A lysine flanked by leucines on one helix marks the binding site on this target, a nuclear transport factor 2 family protein from Dyadobacter. The binder is a nanobody. All structures here are computed, and every verdict on binding is a prediction from the modelled interface, not a measurement.

The target sequence, possibly one domain of the protein: MIDMKQFSNEWIEAWNDHDIEKILSHYSEDIEFYSPIIKQLGTNSEGVIRDKNTLKDYFQKALGLYPDLFFNLHEILVGTESLILFYSSVNNKKSAEFMQFDQEGKINFVRAHYN

The starting nanobody, numbered sequentially along the chain rather than by an antibody scheme: QVQLQESGGGLVQAGGSLRLSCAASGSISSLNLLDWDRQAPGKQRELVATINKGGRIIYADSVKGRFTISRDNAKNTVYLQMNSLKPEDTAVYYCNAFRASDIGDVTVYWGQGTQVTVSS

Folding the sequences together gives this model.
């Protein structure tokens, strides 16, 4: 059983440390990652990433684009083997991120939302 | 509006070197990220190297130690020095630039691509 609060804090900390390997350690090799930003960055036209190597490239671009990236966690909502994180960035940009977990406690599905 | 044009590609023997250049039609000093990516036939486009406005550089694991990204802001040019080339480096190489104001607010300037072919 995943401790959802601990997972969320560690995920936020990994991003705030800009630690690509620690960030990626939260994700399954079978990841399916949906985000409107994927299309913006030209990663692919579907707006989805389905392998961990492509996810690494996408996250590394984000860290390079936003060297001052810092997430403030506001709330989590717990579901069946799933979680929604509500957090903000440095510019008060709001994000809501749905995450689903596999049996090993790794994220295998994401739908990211932004205002 | 920034237009990007790569040059320096070609045919080279394994173990050889090439230097790619990416000429920009405007200033690159204000752009948030500059990168090189590549696409081999039948494969997904993949990151090769990035350099951001502050000088932070990231390389893909497959090229680390062999490739060097650099930029010359005075010439509005990005470079990729490719040493110890292998047949698996064969791809079209793209230079891209990114302007960002906020998460999710990114303008991308796409390069045209230059072919690199490494023969055994």
């Amino acid at each position: 059983m995943i401790d959802m609060k601990q997972f969320s804090n560690e995920w936020i900390e990994a991003w705030n440390d800009h630690d690509i390997e620690k960030i990626l350690s939260h994700y399954s090799e079978d990841i399916e990652f949906y985000s409107p930003i994927i299309k913006q960055l030209g990663t692919n036209s579907e707006g989805v990433i389905r392998d961990k190597n492509t996810l690494k490239d996408y996250f590394q671009k984000a860290l390079g684009l936003y060297p001052d990236l810092f997430f403030n966690l506001h709330e989590i909502l717990v579901g069946t083997e799933s979680l929604i994180l509500f957090y903000s960035s440095v510019n008060n940009k709001k994000s809501a991120e749905f995450m689903q977990f596999d049996q090993e406690g790794k994220i295998n599905f994401v739908r990211a939302h932004y205002n | 509006q920034v237009q990007l044009q790569e040059s320096g590609g070609g045919l080279v023997q394994a173990g050889g070197s090439l230097r790619l250049s990416c000429a920009a039609s405007g200033s690159i000093s204000s752009l948030n990220l500059l990168d090189w990516d590549r696409q081999a036939p039948g494969k997904q486009r993949e990151l090769v190297a990035t350099i951001n406005k502050g000088g932070r550089i990231i390389y893909a694991d497959s090229v680390k130690g062999r490739f060097t990204i650099s930029r010359d802001n005075a010439k509005n040019t990005v470079y990729l020095q490719m040493n110890s080339l292998k047949p698996e480096d064969t791809a079209v190489y793209y230079c891209n630039a990114f302007r960002a104001s906020d998460i999710g607010d990114v303008t991308v300037y796409w390069g045209q691509g230059t072919q690199v072919t490494v023969s055994s």

That lysine, the target's K61, begins in a salt bridge with the binder's D35. The nanobody's CDR1 and CDR2 loops lie against the same helix, CDR3 reaches the target's Q40, L41 and Y66, and the framework adds contacts at the edge.

Each round mutates the reference, meaning the best design so far, and is judged against it. Mutations carry forward only when their design becomes the reference. Mutated positions always belong to the binder.

Problem: What does R56P in CDR2 do to the starting design?

Solution: Predicted affinity decreases sharply. The arginine only grazes the target's H18 and L63, yet with proline the model cannot place the binder reliably. So little contact hardly explains the loss, and proline may instead constrain the loop's backbone unfavorably.

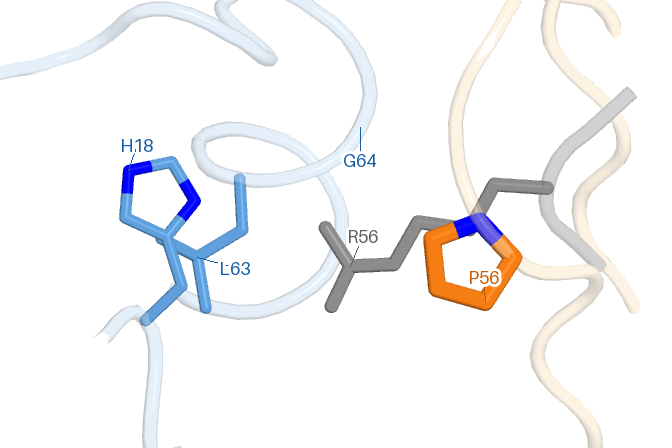
R56P, laid onto the earlier pose near H18, L63 and G64, with the old side chain gray, the new one orange and target residues blue. In every panel, a dashed line is a polar contact in that particular model; the text follows the consensus of the predictions, so the two can differ.

Problem: How does the binder fare with I58S in CDR2 and V106I in CDR3?

Solution: It is a better predicted binder and becomes the reference. Serine gives up most of the contact that I58 had with the target's Q60, and the binder's Q44 loses a hydrogen bond to T54. Position 106 still rests against the target's L41, where isoleucine's extra carbon may improve the hydrophobic fit, though neither mutation is tested alone.

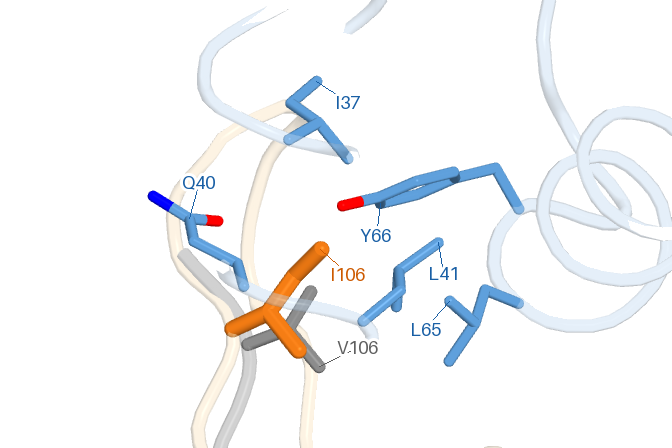
V106I among the target's I37, Q40, L41, L65 and Y66.

Problem: What follows from N52D in CDR2?

Solution: It is predicted to be very harmful. Asparagine hydrogen-bonds to the backbone of the target's G64, while aspartate keeps only the packing and may put its charge uncomfortably near a carbonyl oxygen. Despite small gains elsewhere, CDR3 also loses its hold on the target's Y66 and Y114.

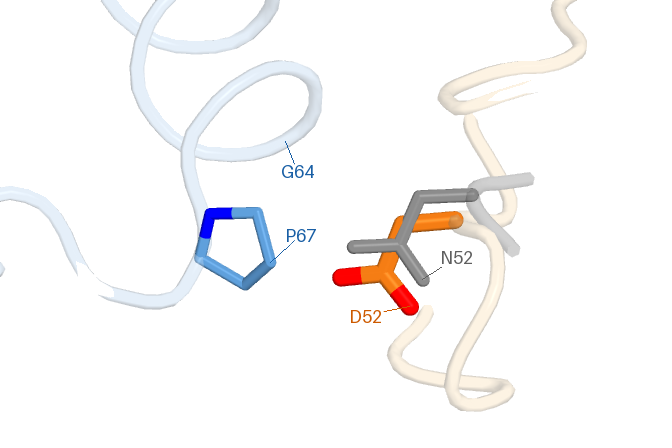
N52D beside the target's G64 and P67.

Problem: What is the effect of N32P in CDR1?

Solution: The variant is a much poorer predicted binder. Proline presses against the target's L65, which asparagine only brushed, and the binder's I106 and V108 gain contacts. However, its D102 and I103 let go of the target's Y66, and I103 also leaves Y114. The local gain seems to come at the cost of displacing CDR3.

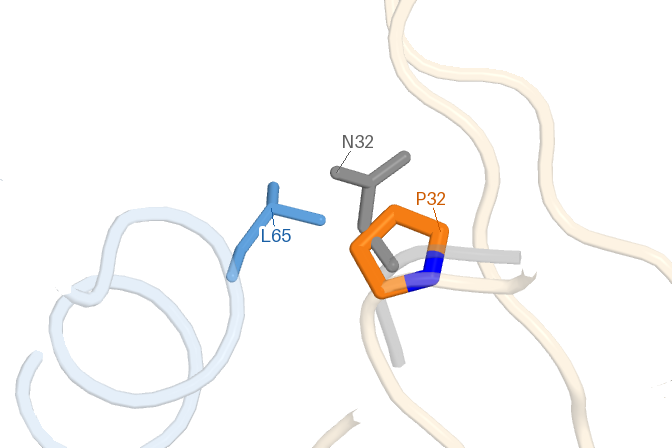
N32P next to the target's L65.

Problem: Next door in CDR1, what happens with L33I?

Solution: Predicted affinity decreases steeply. Leucine nestles against the target's K61, G64 and L65, whereas isoleucine yields no dependable model of the complex. The two are the same size, but isoleucine branches closer to the backbone, which suggests that shape matters here.

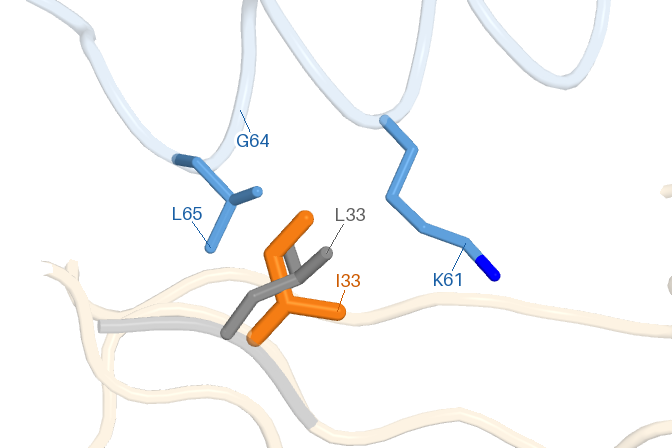
L33I facing the target's K61, G64 and L65.

Problem: How does a small polar residue, L33S, do at that position?

Solution: This too is predicted to be very harmful, and the binding arrangement becomes uncertain. Serine is probably too short and polar to cover the surface that leucine fills, where the target's G64 leaves room beside L65 and the carbon chain of K61.

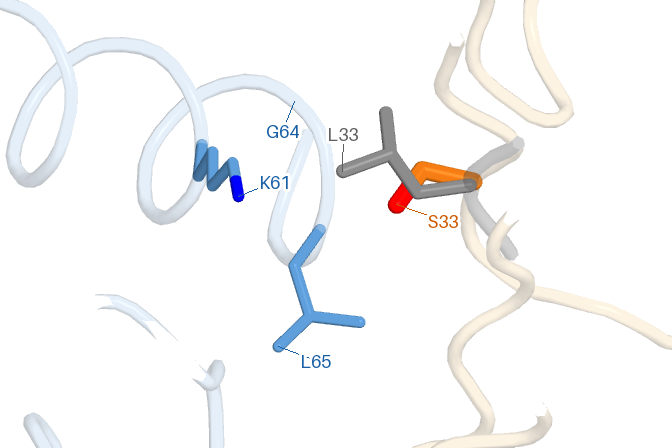
L33S with the target's K61, G64 and L65.

Problem: What if L33I is combined with F98W in CDR3?

Solution: The pair makes a far poorer predicted binder. In the reference, F98 lies against the target's L41 and L65, close to where L33 sits, but the variant has no reliable pose. Since L33I does this by itself, the round says little about tryptophan.

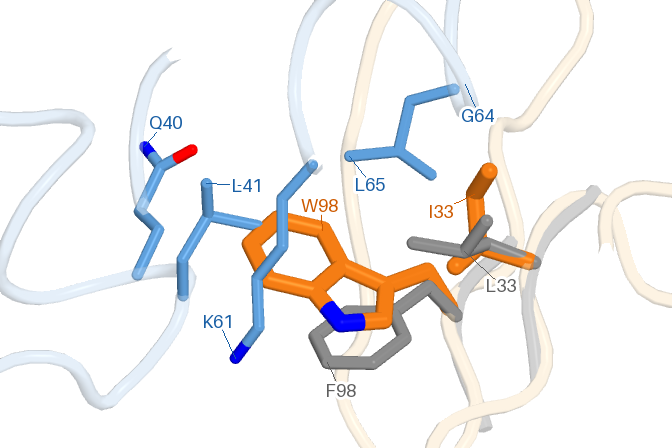
F98W and L33I, laid onto the earlier pose near the target's Q40, L41, K61, G64 and L65.

Problem: What comes of D35G in CDR1 together with N52S in CDR2?

Solution: They are predicted to be harmless, with no clear gain, so the reference stays. Glycine drops the salt bridge to the target's K61, but the binder's D37 forms one instead, which may compensate. Serine still touches the target's G64 without the hydrogen bond. That bond thus looks dispensable in this setting, pointing to charge as the likelier trouble with N52D.

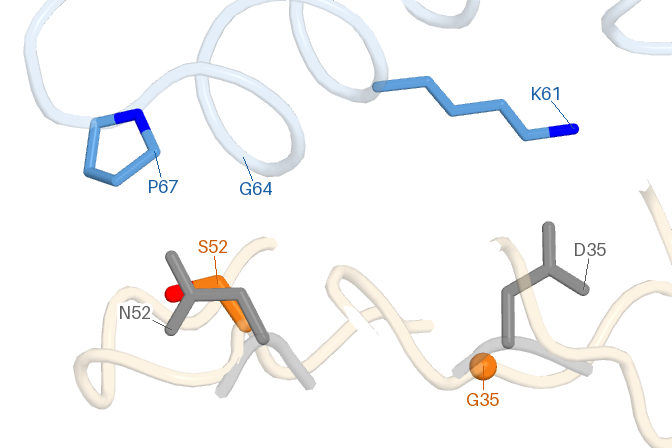
N52S and D35G near the target's K61, G64 and P67.

Problem: How does a long, charged side chain fare in CDR1, as L33R?

Solution: Predicted affinity decreases greatly, and the model finds no convincing way to dock the binder. Arginine would bring a positive charge next to the target's K61 and is presumably a poor match for the compact, nonpolar space that leucine occupies.

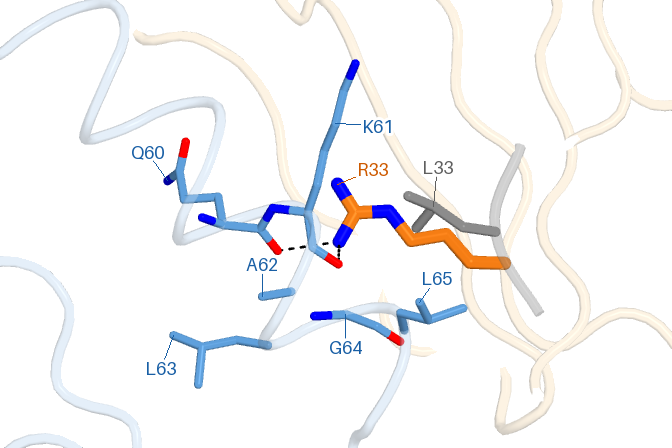
L33R against the target's stretch from Q60 to L65.

Problem: What do L33F in CDR1 and R56E in CDR2 do together?

Solution: The combination is predicted to be very harmful and leaves no trustworthy pose. An aromatic ring may not fit leucine's place on the helix, and glutamate reverses the charge of a residue that leans on the target's L63. Either could be responsible.

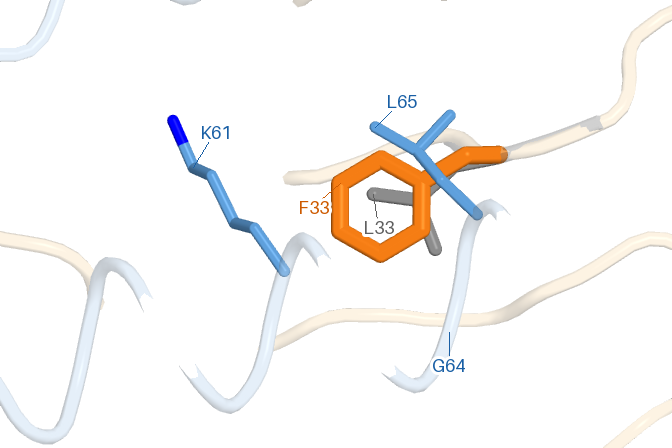
L33F, laid onto the earlier pose beside the target's K61, G64 and L65.

Problem: Within CDR3, what results from A100Y and D105Q?

Solution: A much poorer predicted binder results, with no settled placement on the target. A100 sits directly against the target's Y66, while D105 merely skims Q40. Crowding by the large tyrosine is a plausible cause, although the lost charge at 105 may contribute.

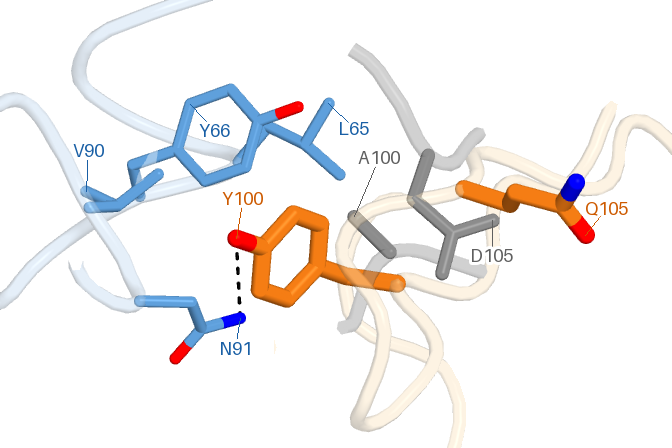
A100Y and D105Q, with the target's L65, Y66, V90 and N91.

Problem: How do N32L in CDR1 and G104T in CDR3 change the design?

Solution: Predicted affinity decreases. Leucine makes firmer contact with the target's L65, and threonine keeps the backbone hydrogen bond to Q40 while reaching Y114. Other CDR3 residues gain contacts too, including a salt bridge from D102 to the target's K93. These gains do not explain the outcome, and a fuller interface need not be a better one.

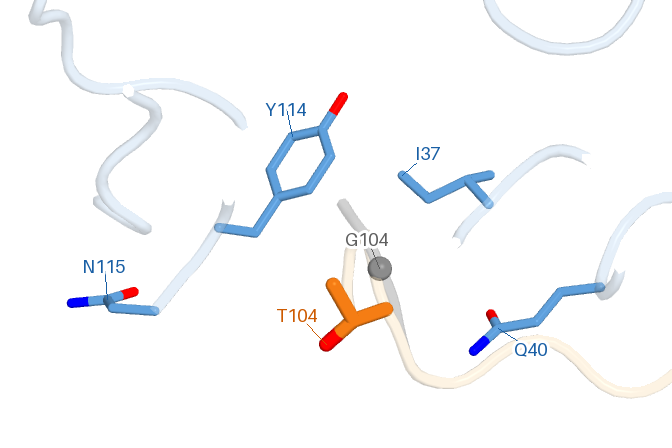
G104T among the target's I37, Q40, Y114 and N115.

Problem: What does D102I do in the middle of CDR3?

Solution: It is predicted to be harmful. Aspartate hydrogen-bonds to the target's N91, lies against K93 and bonds to Y66 through its backbone, but isoleucine retains only a faint touch on N91. The binder's I103 and G104 lose their partners as well, so the bulky, branched residue appears to unseat this stretch of loop.

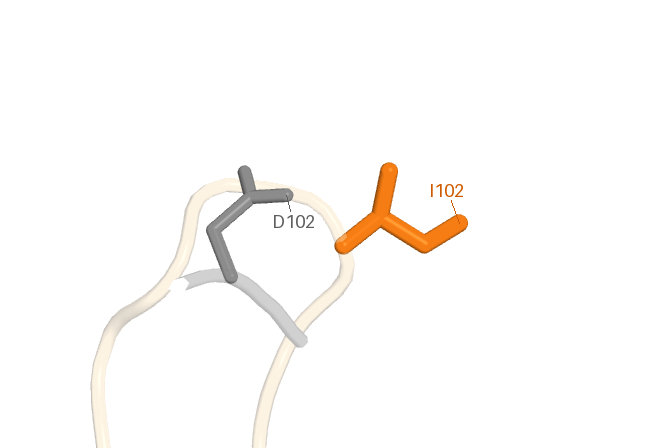
D102I, with the old binder laid onto the new pose and no target residue close enough to draw.

Problem: And what about A100V with D102Y, both in CDR3?

Solution: Predicted affinity decreases heavily, and the model no longer settles on a complex. Both positions contact the target's Y66 in the reference, and both side chains grow. Limited room would fit the earlier rounds at these positions, but the two effects cannot be separated.

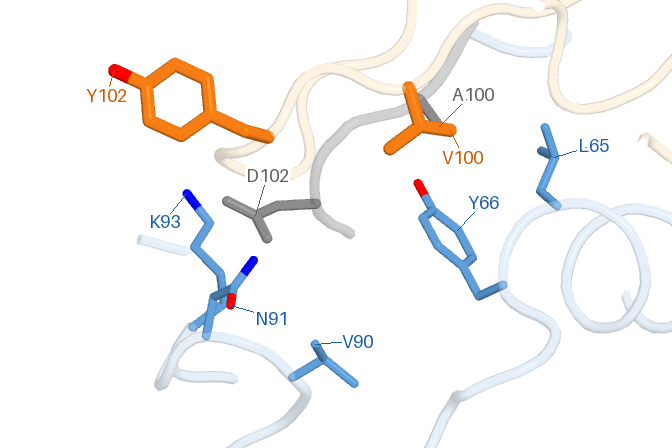
D102Y and A100V, laid onto the earlier pose near the target's L65, Y66, V90, N91 and K93.

Problem: Where do T50D in CDR2 and I103L in CDR3 lead?

Solution: They give a poorer predicted binder. Aspartate, like threonine, stays at the fringe of the target's K61 and forms no salt bridge. Isoleucine lay against the target's Y66 and Y114, whereas leucine just brushes K93, and the neighboring backbone bonds to Y66 and Q40 vanish. The CDR3 change looks the likelier cause, though it is not isolated.

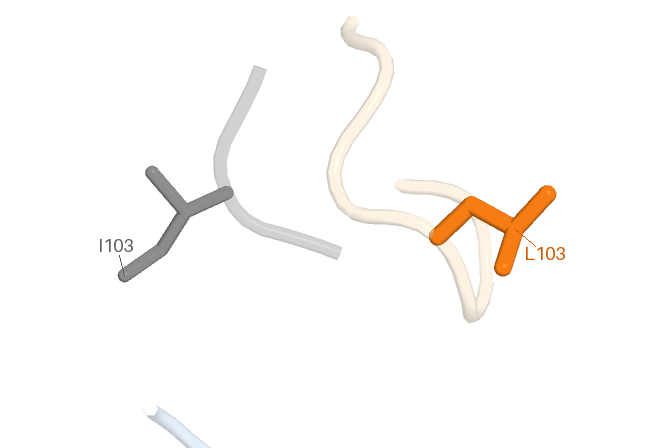
I103L, with the old binder laid onto the new pose and no target residue near enough to show.

Problem: What happens with T50E in CDR2 and I106Q in CDR3?

Solution: Together they are predicted to be very harmful. The longer acid at 50 also makes no salt bridge, only grazing the target's Q60 and K61. Glutamine stays against L41 and adds a hydrogen bond to Y66. Placing polar groups at a partly hydrophobic interface may cost more than that bond returns.

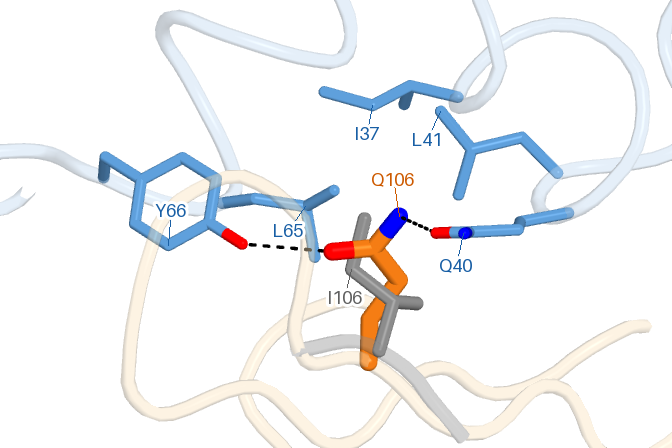
I106Q surrounded by the target's I37, Q40, L41, L65 and Y66.

Problem: What is the effect of L31M in CDR1 with D102G in CDR3?

Solution: Predicted affinity increases, and this design becomes the reference. Position 31 has no lasting target contact before or after. Glycine gives up the contacts with the target's N91 and K93 but keeps the backbone bond to Y66. The binder's D105 now forms a salt bridge with K93, and its W110 meets L41. Glycine may let the loop settle more comfortably, although methionine could share the credit.

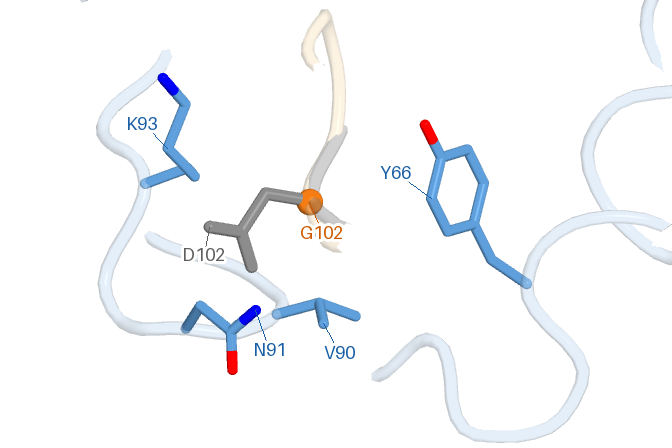
D102G near the target's Y66, V90, N91 and K93.

Problem: How does N52D fare when paired with R56G, also in CDR2?

Solution: The variant is a poorer predicted binder. Aspartate again loses the hydrogen bond to the target's G64, and glycine removes arginine's light contact with H18 and L63. The binder's F98 gains contact with L65, but the result agrees with the earlier sign that an acid is unwelcome at 52.

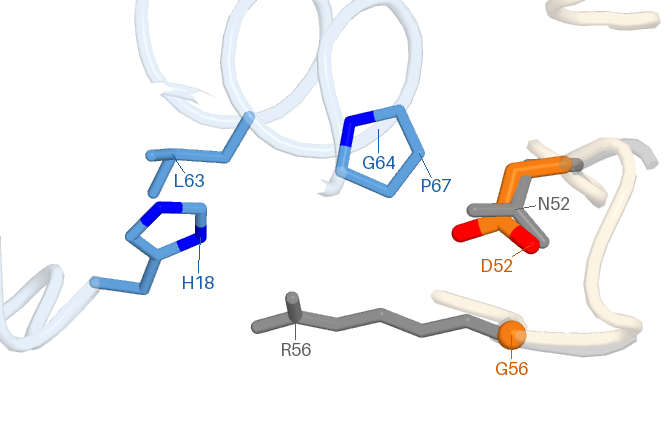
N52D and R56G, with the target's H18, L63, G64 and P67.

Problem: What does V108P do toward the end of CDR3?

Solution: It is predicted to be helpful and is carried forward. Valine and proline both only skim the target's Q40, while the framework residue L47 gains a backbone hydrogen bond to the target's D57. The local contacts offer no explanation, but proline may steady the loop in a suitable shape.

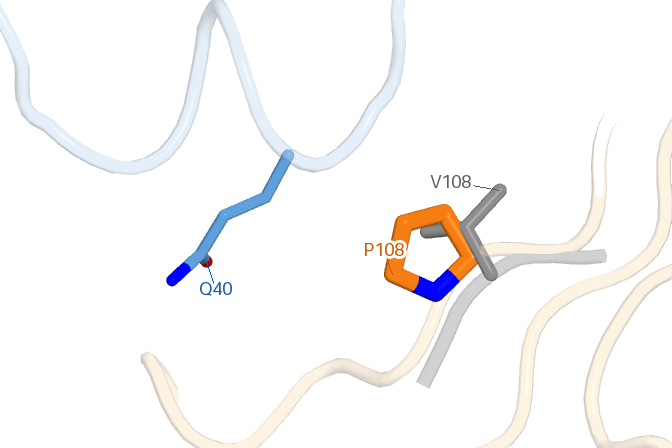
V108P beside the target's Q40.

The best design overall carries L31M, I58S, D102G, V106I and V108P. It is a far better predicted binder than the start, and its interface is modelled with confidence.

Its sequence: QVQLQESGGGLVQAGGSLRLSCAASGSISSMNLLDWDRQAPGKQRELVATINKGGRISYADSVKGRFTISRDNAKNTVYLQMNSLKPEDTAVYYCNAFRASGIGDITPYWGQGTQVTVSS

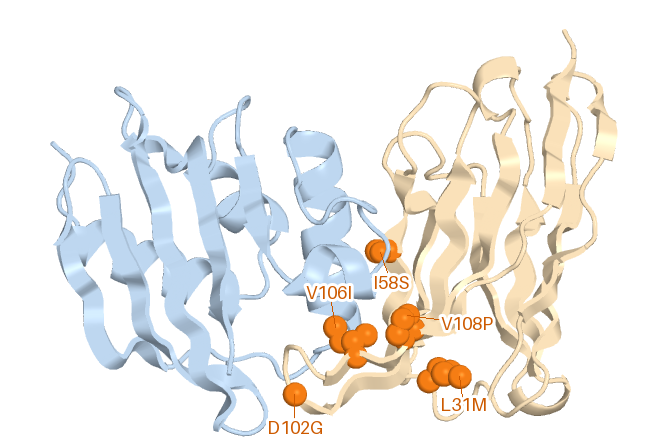
The whole final complex, with the target pale blue, the binder pale orange and side chains that differ from the start as orange spheres.

For this target, the predictions favor leucine at binder position 33, fitted against the target's K61, G64 and L65. They favor a nearby acid to pair with K61, supplied by the binder's D35 and D37, and a neutral polar residue at 52 beside the target's G64. At the edges, the binder's R56 bonds to the backbone of L63, and its D61 pairs with the target's K56.

In CDR3, the favored pattern is small residues at 100, 102 and 104, with the backbone bonding to the target's Y66 and Q40. Isoleucine at 103 lies against Y66 and Y114, an acid at 105 pairs with K93, and the hydrophobic F98, I106 and W110 cover the target's L41. Proline suits position 108.

The predictions argue against replacing L33, proline at 32 or 56, aspartate at 52 and bulk at 102. On evidence from paired mutations only, they also discourage larger residues at 100, acids at 50, leucine at 103 and a polar residue at 106. Above all, they favor keeping CDR3 seated on the target's Y66 and Y114 over adding contacts that shift it.